Researcher: The target is an HMA domain-containing protein from Gammaproteobacteria, possibly just one domain of it: MSNHVVDVTIHLDETLVAHSREGIEDRLRDLEGVVSATSRDHTPHLVLVGYDPEVINSRTILDTVTTTGVHAELVGM

The starting design is an 82-residue minibinder: DDSDDDDDDDEIFEKFITMFISVLRKARKKLRGNPEKMKIVEKNISKFFLKFEKIENEEDLEKQMEDIEKEYENLKRIVENN

Modelled complex:
Amino acid sequence: MSNHVVDVTIHLDETLVAHSREGIEDRLRDLEGVVSATSRDHTPHLVLVGYDPEVINSRTILDTVTTTGVHAELVGM
Amino acid sequence: DDSDDDDDDDEIFEKFITMFISVLRKARKKLRGNPEKMKIVEKNISKFFLKFEKIENEEDLEKQMEDIEKEYENLKRIVENN
């Protein structure tokens, strides 16, 4: 396991209720290399993801979100 | 009637997020040939989104609003001046 974790924020176009966001976060946490995935109720369009860039990249993380049918984009690298 | 104020706080966060996403989308179109400026824009927007996720209450947001607005205008200038 790498000692290096990089953060990226994902912006969701849709307003999702907490349960729906939790489902997205769980899918992200199941990915190898993702250390954390969180969102807050007062900023429901932002999901913060911590990952190991030697194991997974931000494009795969984004694709996991958009495969659920949610429109999203990466913010930051 | 006072309970609607909580909804207004969420609207303020959403408005700032929307403003910064609009700048990010414009930057991705206009700064394709300038990766240094593009990195500056993405880094600054990501920094503010991380702040939004850590703000615990409305008082903290109000203290930062002037700085957030100034940075938004600065990022718009960076994108427009390419």
């Amino acid at each position: 396991m790498s000692n290096h974790v990089v953060d990226v924020t994902i912006h969701l176009d849709e307003t999702l209720v907490a349960h729906s966001r939790e489902g997205i976060e769980d899918r992200l946490r199941d990915l190898e290399g993702v250390v954390s995935a969180t969102s807050r109720d007062h900023t429901p369009h932002l999901v913060l993801v911590g990952y190991d860039p030697e194991v997974i990249n931000s494009r795969t993380i984004l694709d996991t979100v958009t495969t659920t049918g949610v429109h999203a984009e990466l913010v930051g690298m | 009637d006072d309970s609607d104020d909580d909804d207004d706080d969420d609207e303020i966060f959403e408005k700032f997020i929307t403003m910064f996403i609009s700048v990010l989308r414009k930057a991705r179109k206009k700064l394709r040939g300038n990766p240094e400026k593009m990195k500056i824009v993405e880094k600054n927007i990501s920094k503010f989104f991380l702040k939004f996720e850590k703000i615990e209450n409305e008082e903290d947001l109000e203290k930062q609003m002037e700085d957030i607005e100034k940075e938004y205008e600065n990022l718009k200038r960076i994108v427009e001046n390419n």

Where do they meet?

Modeller: The binder's first two helices lie against the target's strands, around Thr9, His11, Leu46 and Val75, and reach loops carrying Asp13, Arg40 and His42. Every structure and outcome here is computed rather than measured.

Researcher: Say we change the binder's leucine 24 to tyrosine. Predicted gain, loss, or no real change in binding?

Modeller: A large predicted loss. Leu24, in the first helix, rests against the target's Val75, and with tyrosine no reliable complex emerges. The larger, hydroxyl-bearing ring probably fits this greasy spot poorly. The starting design remains our reference, the best so far.

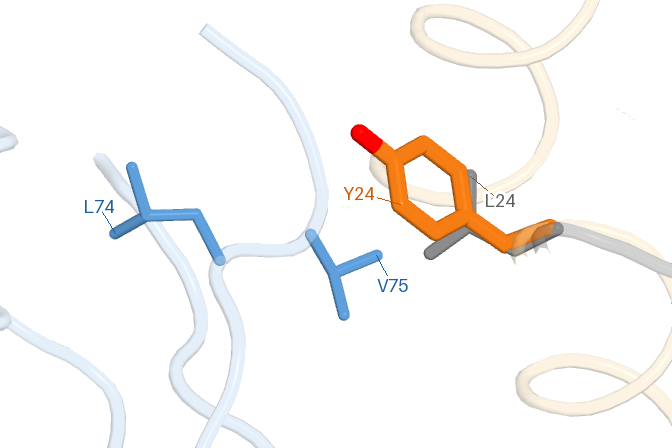
Leucine 24 to tyrosine, overlaid on the earlier design's pose near target Leu74 and Val75, with the old side chain gray, the new orange and target residues blue. Each close-up shows one of several predicted models, with close polar atoms joined by dashes; the text counts only contacts that most of the models share.

Researcher: Is the glutamate 14 to arginine variant expected to out-bind the reference?

Modeller: No, it is predicted to fall short. Glu14, in the first helix, only grazes the target's Thr15 and His45, yet reversing its charge leaves the binder's placement uncertain. Such faint contacts don't explain the result. The reference stays.

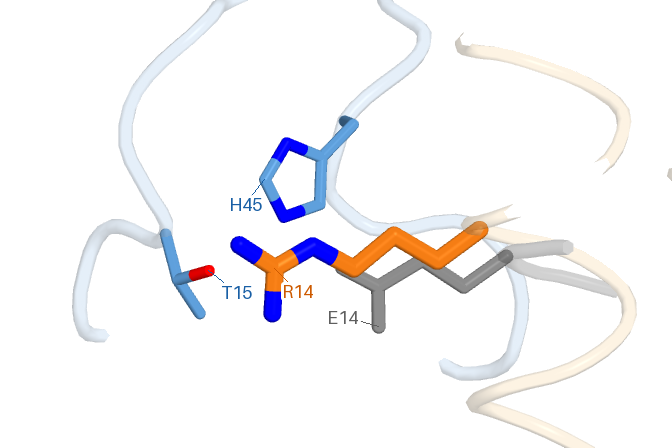
Glutamate 14 to arginine, with target Thr15 and His45.

Researcher: Does serine 46 to glutamine make a weaker or stronger partner in the model?

Modeller: Much stronger, it is predicted. Ser46, in the second helix, simply touches the target's Val75. Glutamine hydrogen-bonds to the target's Thr9 and Asp7 backbone and lies against Gly76. Its longer reach and neutral amide, which both donates and accepts hydrogen bonds, seem well suited to this strand. The binder's Glu42 also gains a bond to the target's Gly76 backbone. This becomes the reference.

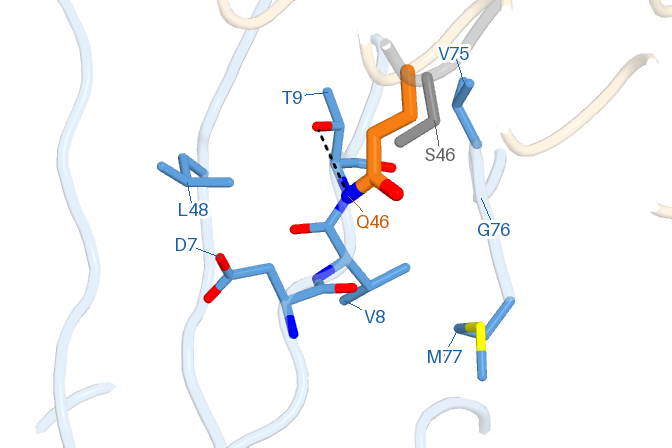
Serine 46 to glutamine, with target Asp7, Thr9, Val75 and Gly76.

Researcher: What happens to predicted affinity with arginine 28 to glutamate plus phenylalanine 49 to tryptophan?

Modeller: Predicted affinity falls sharply. Arg28, in the first helix, hydrogen-bonds to the target's Leu74 backbone, while Phe49, in the second, covers the target's Leu46 and Val75. The variant has no dependable docked arrangement. Glutamate cannot donate that bond and tryptophan may be too bulky, but either could be responsible. Neither is kept.

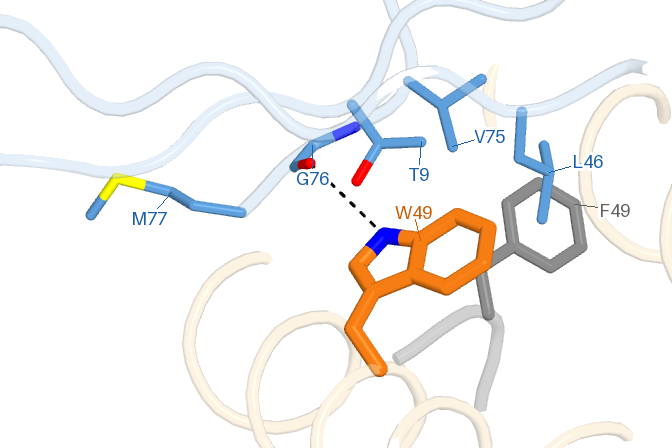
Phenylalanine 49 to tryptophan, with target Thr9, Leu46 and Val75.

Researcher: Predict how isoleucine 45 to tryptophan with phenylalanine 49 to leucine affects complex formation.

Modeller: It is predicted to be strongly disfavoured. Ile45 and Phe49 sit a helical turn apart, both against the target's Val75. With one enlarged and the other shrunk, the model cannot place the binder with confidence. Shape presumably matters here as well as greasiness, though the two changes can't be separated. The reference stands.

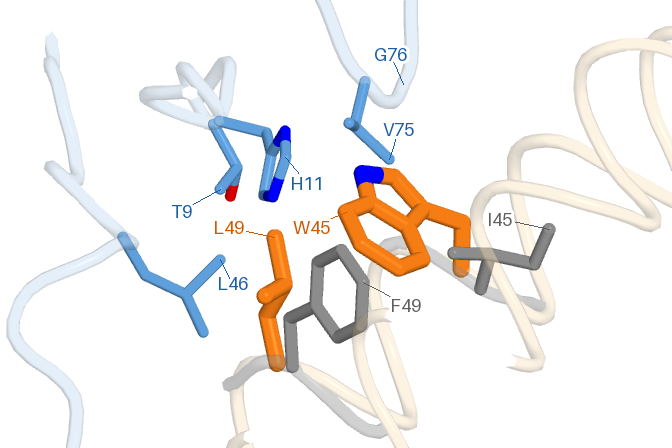
Isoleucine 45 to tryptophan and phenylalanine 49 to leucine, overlaid on the earlier design's pose near target Leu46 and Val75.

Researcher: After phenylalanine 13 to leucine and glutamate 58 to leucine, should the binder hold on more or less avidly?

Modeller: More avidly, the model predicts. Phe13, in the first helix, leans on the target's His42 and Thr43, which leucine only brushes. Position 58, in the third helix, has no lasting target contact either way. The binder's Glu53 shifts its packing from the target's Arg40 to Leu46, and its Glu56 loses a salt bridge to Arg40. These contacts offer no clear explanation, but both changes enter the reference.

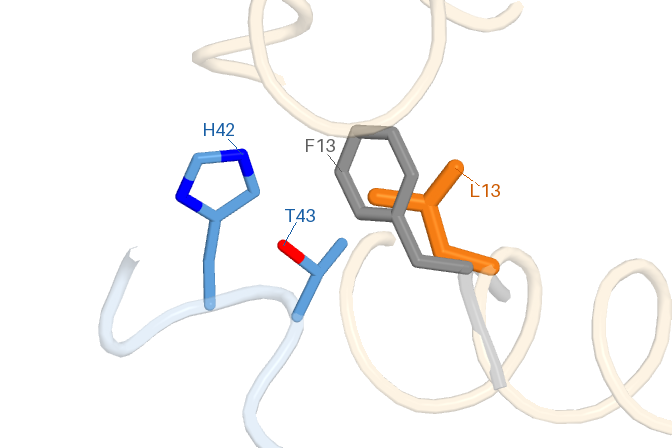
Phenylalanine 13 to leucine, with target His42 and Thr43.

Researcher: Suppose we introduce aspartate 9 to arginine and glutamate 42 to alanine. Gain, loss, or neither in modelled binding?

Modeller: A predicted gain. Asp9, in the first helix, has no consistent contact, whereas arginine reaches the target's His42. In the second helix, Ala42 gives up glutamate's hydrogen bonds to the target's Gly76 and Met77 backbone but still nestles against both, and the binder's Arg28 picks up a bond to the Met77 backbone. The new contacts or the reduced negative charge might help, so neither change gets sole credit. Both are carried forward.

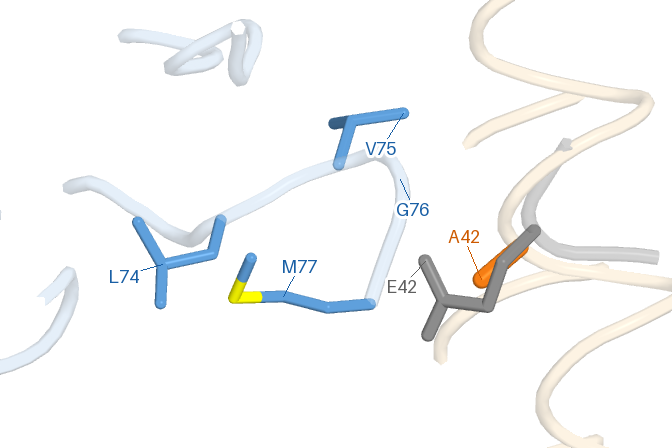
Glutamate 42 to alanine, with target Gly76 and Met77.

Researcher: Can leucine 13 to phenylalanine with phenylalanine 49 to methionine out-bind the reference in the predictions?

Modeller: No, its computed binding is weaker. The restored Phe13 packs more fully on the target's His42 and Thr43, but Met49 keeps only the target's Leu46 and loses Val75. A flexible chain may cover that patch less well than a flat ring, although either change could contribute. The reference keeps Leu13 and Phe49.

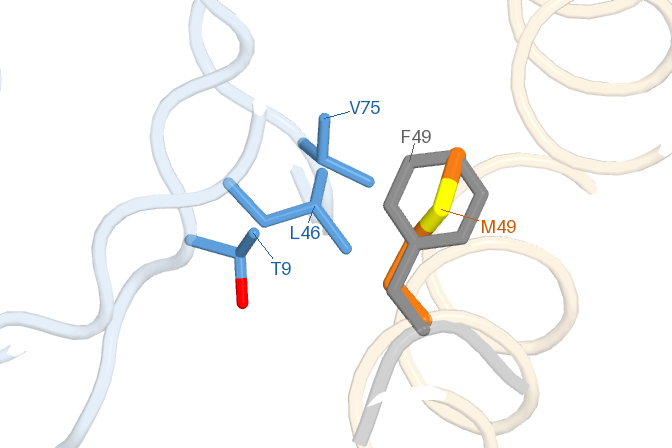
Phenylalanine 49 to methionine, with target Thr9, Leu46 and Val75.

Researcher: Is the variant with arginine 28 to methionine and glutamine 46 to arginine a weaker or stronger predicted partner?

Modeller: Far weaker, by the prediction. Methionine cannot replace Arg28's bonds to the target's Leu74 and Met77 backbone and makes no stable contact. Arg46 retains glutamine's bond to the target's Thr9 but only presses against Asp7. The binder's Ala42 and Leu50 lose their packing too. The missing hydrogen bonds plausibly loosen this end of the interface. Both changes are dropped.

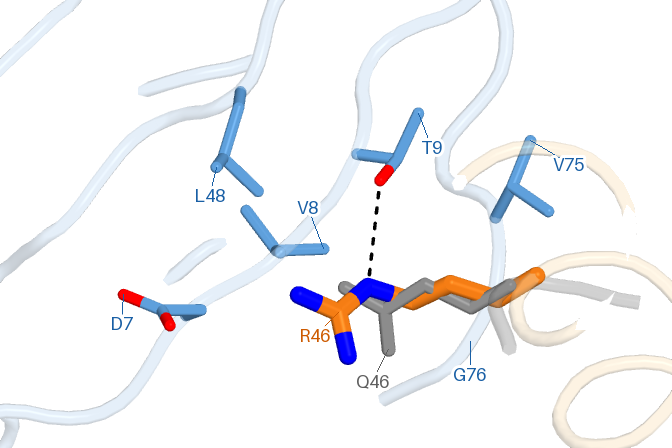
Glutamine 46 to arginine, with target Asp7, Thr9, Val75 and Gly76.

Researcher: What does glutamate 56 to alanine do to computed affinity?

Modeller: Computed affinity holds about steady. Glu56, in the loop after the second helix, forms a salt bridge with the target's Arg40 in the current reference. Alanine removes it, while the binder's Glu53 gains packing against Arg40. The bridge may be worth little, as is common near solvent, or that packing may compensate. The reference is unchanged.

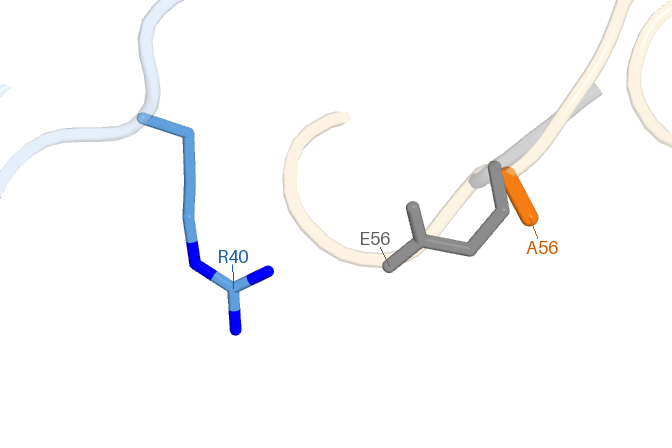
Glutamate 56 to alanine, with target Arg40.

Researcher: What is the forecast for complex formation with isoleucine 21 to valine and glutamate 53 to aspartate?

Modeller: It is predicted to be heavily disfavoured. Each side chain loses a carbon. Val21, in the first helix, still touches the target's His11 but no longer Glu73. Asp53, in the second, keeps a backbone hydrogen bond to the target's Arg40 but loses the one to His42, along with packing on Leu46. The binder's Gln46 also lets go of the target's Thr9. Reach seems to matter at one or both positions, and neither change is retained.

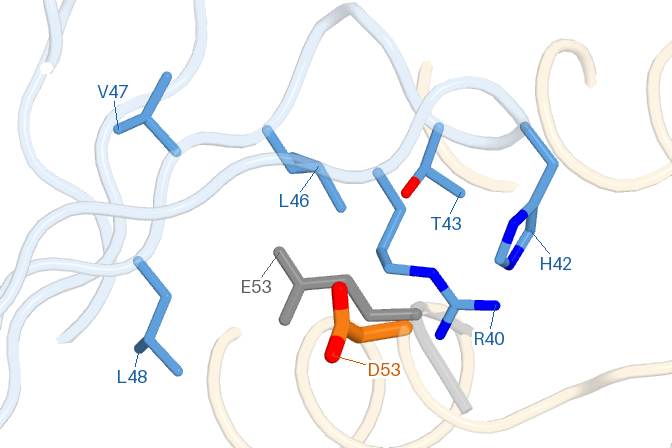
Glutamate 53 to aspartate, with target Arg40, His42 and Leu46.

Researcher: With isoleucine 21 to arginine, is modelled binding more or less avid?

Modeller: Much less avid, the model suggests. Like isoleucine, arginine lies against the target's His11 and Glu73, and it adds salt bridges to Asp13 and Glu73. However, the binder's Phe52 loses its backbone bond to the target's His42. The binder's Arg25 already pairs with those two acids in the reference, so another charge may add little while sacrificing a compact hydrophobic fit. Ile21 stays.

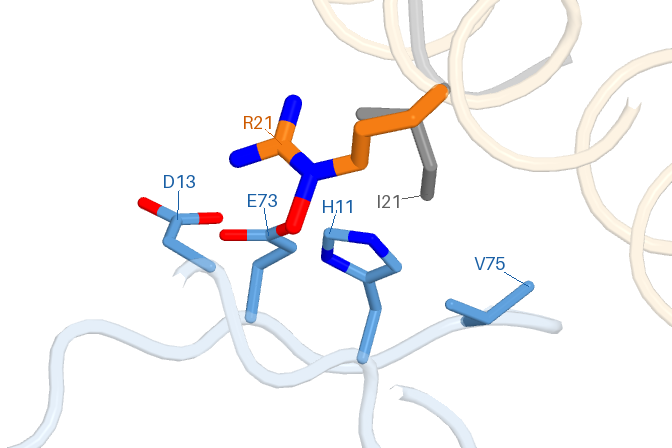
Isoleucine 21 to arginine, with target His11, Asp13 and Glu73.

Researcher: Say we make glutamate 14 to serine and phenylalanine 52 to asparagine. Is a gain, a loss or no change in binding expected?

Modeller: A large loss is expected. Ser14 gives up a faint contact with the target's His45. Phe52, late in the second helix, bonds through its backbone to the target's His42, whereas Asn52 merely skims His42, Thr43 and Leu46. The binder's Arg9 and Ile55 lose hold of His42 as well. The ring may help position the backbone against that loop, though Ser14 could share the blame. We keep the reference.

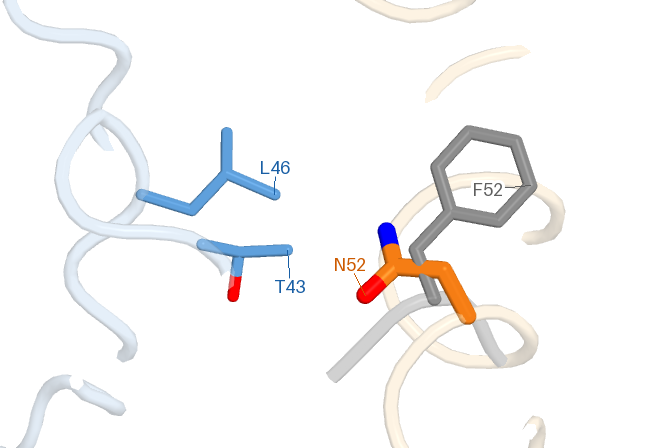
Phenylalanine 52 to asparagine, with target Thr43 and Leu46.

Researcher: Could phenylalanine 49 to serine out-bind the reference in the model?

Modeller: No, it is predicted to fall far short. Small, polar serine touches the target's Leu46 but no longer Val75. Hydrogen bonds disappear on either side, from the binder's Gln46 to the target's Thr9 and from its Phe52 to the target's His42. This lone change suggests that the ring both covers the hydrophobic patch and seats the second helix. Phe49 remains.

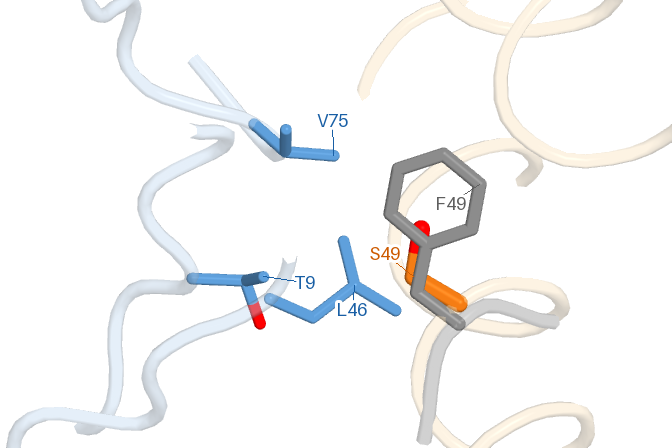
Phenylalanine 49 to serine, with target Thr9, Leu46 and Val75.

Researcher: Do aspartate 10 to glutamate and phenylalanine 49 to tryptophan give a weaker or stronger computed partner?

Modeller: Much weaker, as computed. In the reference, Asp10 in the first helix touches the target's His42, and Phe49 spans its Leu46 and Val75. The variant yields no trustworthy binding arrangement. Both Trp49 variants behave this way, which points to excess bulk, although tryptophan never appears alone. Neither change is adopted.

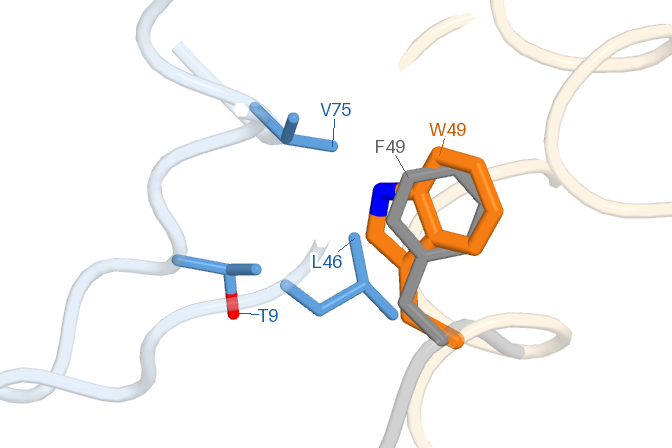
Phenylalanine 49 to tryptophan, with target Thr9, Leu46 and Val75.

Researcher: How does predicted affinity respond to alanine 42 to histidine?

Modeller: Predicted affinity barely moves. Histidine keeps alanine's packing on the target's Gly76 and Met77 and adds hydrogen bonds to their backbone. Meanwhile the binder's Arg28 trades its bond to Met77 for a salt bridge with the target's Glu73. The exchanges may roughly cancel, so Ala42 stays.

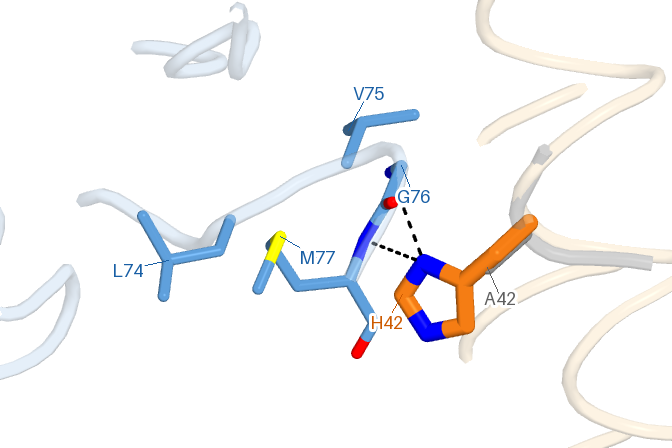
Alanine 42 to histidine, with target Gly76 and Met77.

Researcher: Which design comes out best overall?

Modeller: The one carrying Arg9, Leu13, Ala42, Gln46 and Leu58. It has a confidently modelled interface and is predicted to bind far better than the starting design: DDSDDDDDRDEILEKFITMFISVLRKARKKLRGNPEKMKIVAKNIQKFFLKFEKIENLEDLEKQMEDIEKEYENLKRIVENN

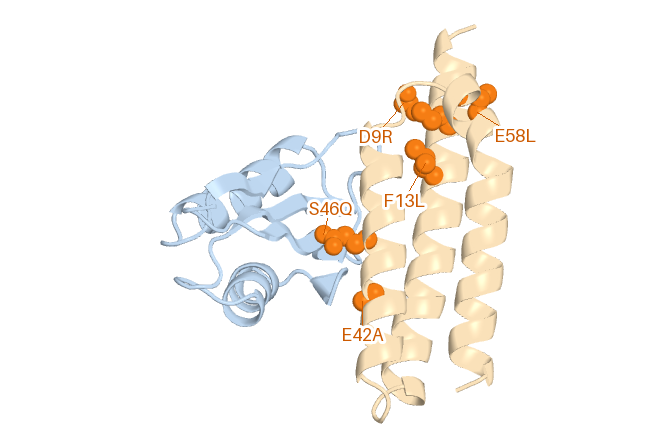
The whole final complex, with the target pale blue, the binder pale orange and side chains that differ from the start as orange spheres.

Researcher: So what does this target want from a binder?

Modeller: The predictions favour a closely fitted hydrophobic centre, with the binder's Leu24, Ile45 and Phe49 around the target's Val75, Phe49 also covering the target's Leu46, and Ile21 against its His11. Beside that, they favour glutamine at binder position 46, bonding to the target's Asp7 and Thr9, the clearest single improvement.

At the edges, the favoured design uses Arg25 for the target's Asp13 and Glu73, and Arg28 for the backbone of its Leu74 and Met77. The binder's Phe52, Glu53 and Ile55 hold the target's His42 loop through backbone bonds. Support for these residues is less direct, since none is changed alone. Binder position 42 tolerates alanine or histidine, and the Glu56 salt bridge looks dispensable.

The predictions argue against tyrosine at binder position 24, arginine at 14 or 21, and serine at 49, where every variant that replaces phenylalanine fares worse. Extra salt bridges or hydrogen bonds do not reliably improve modelled binding, so preserve the hydrophobic fit first.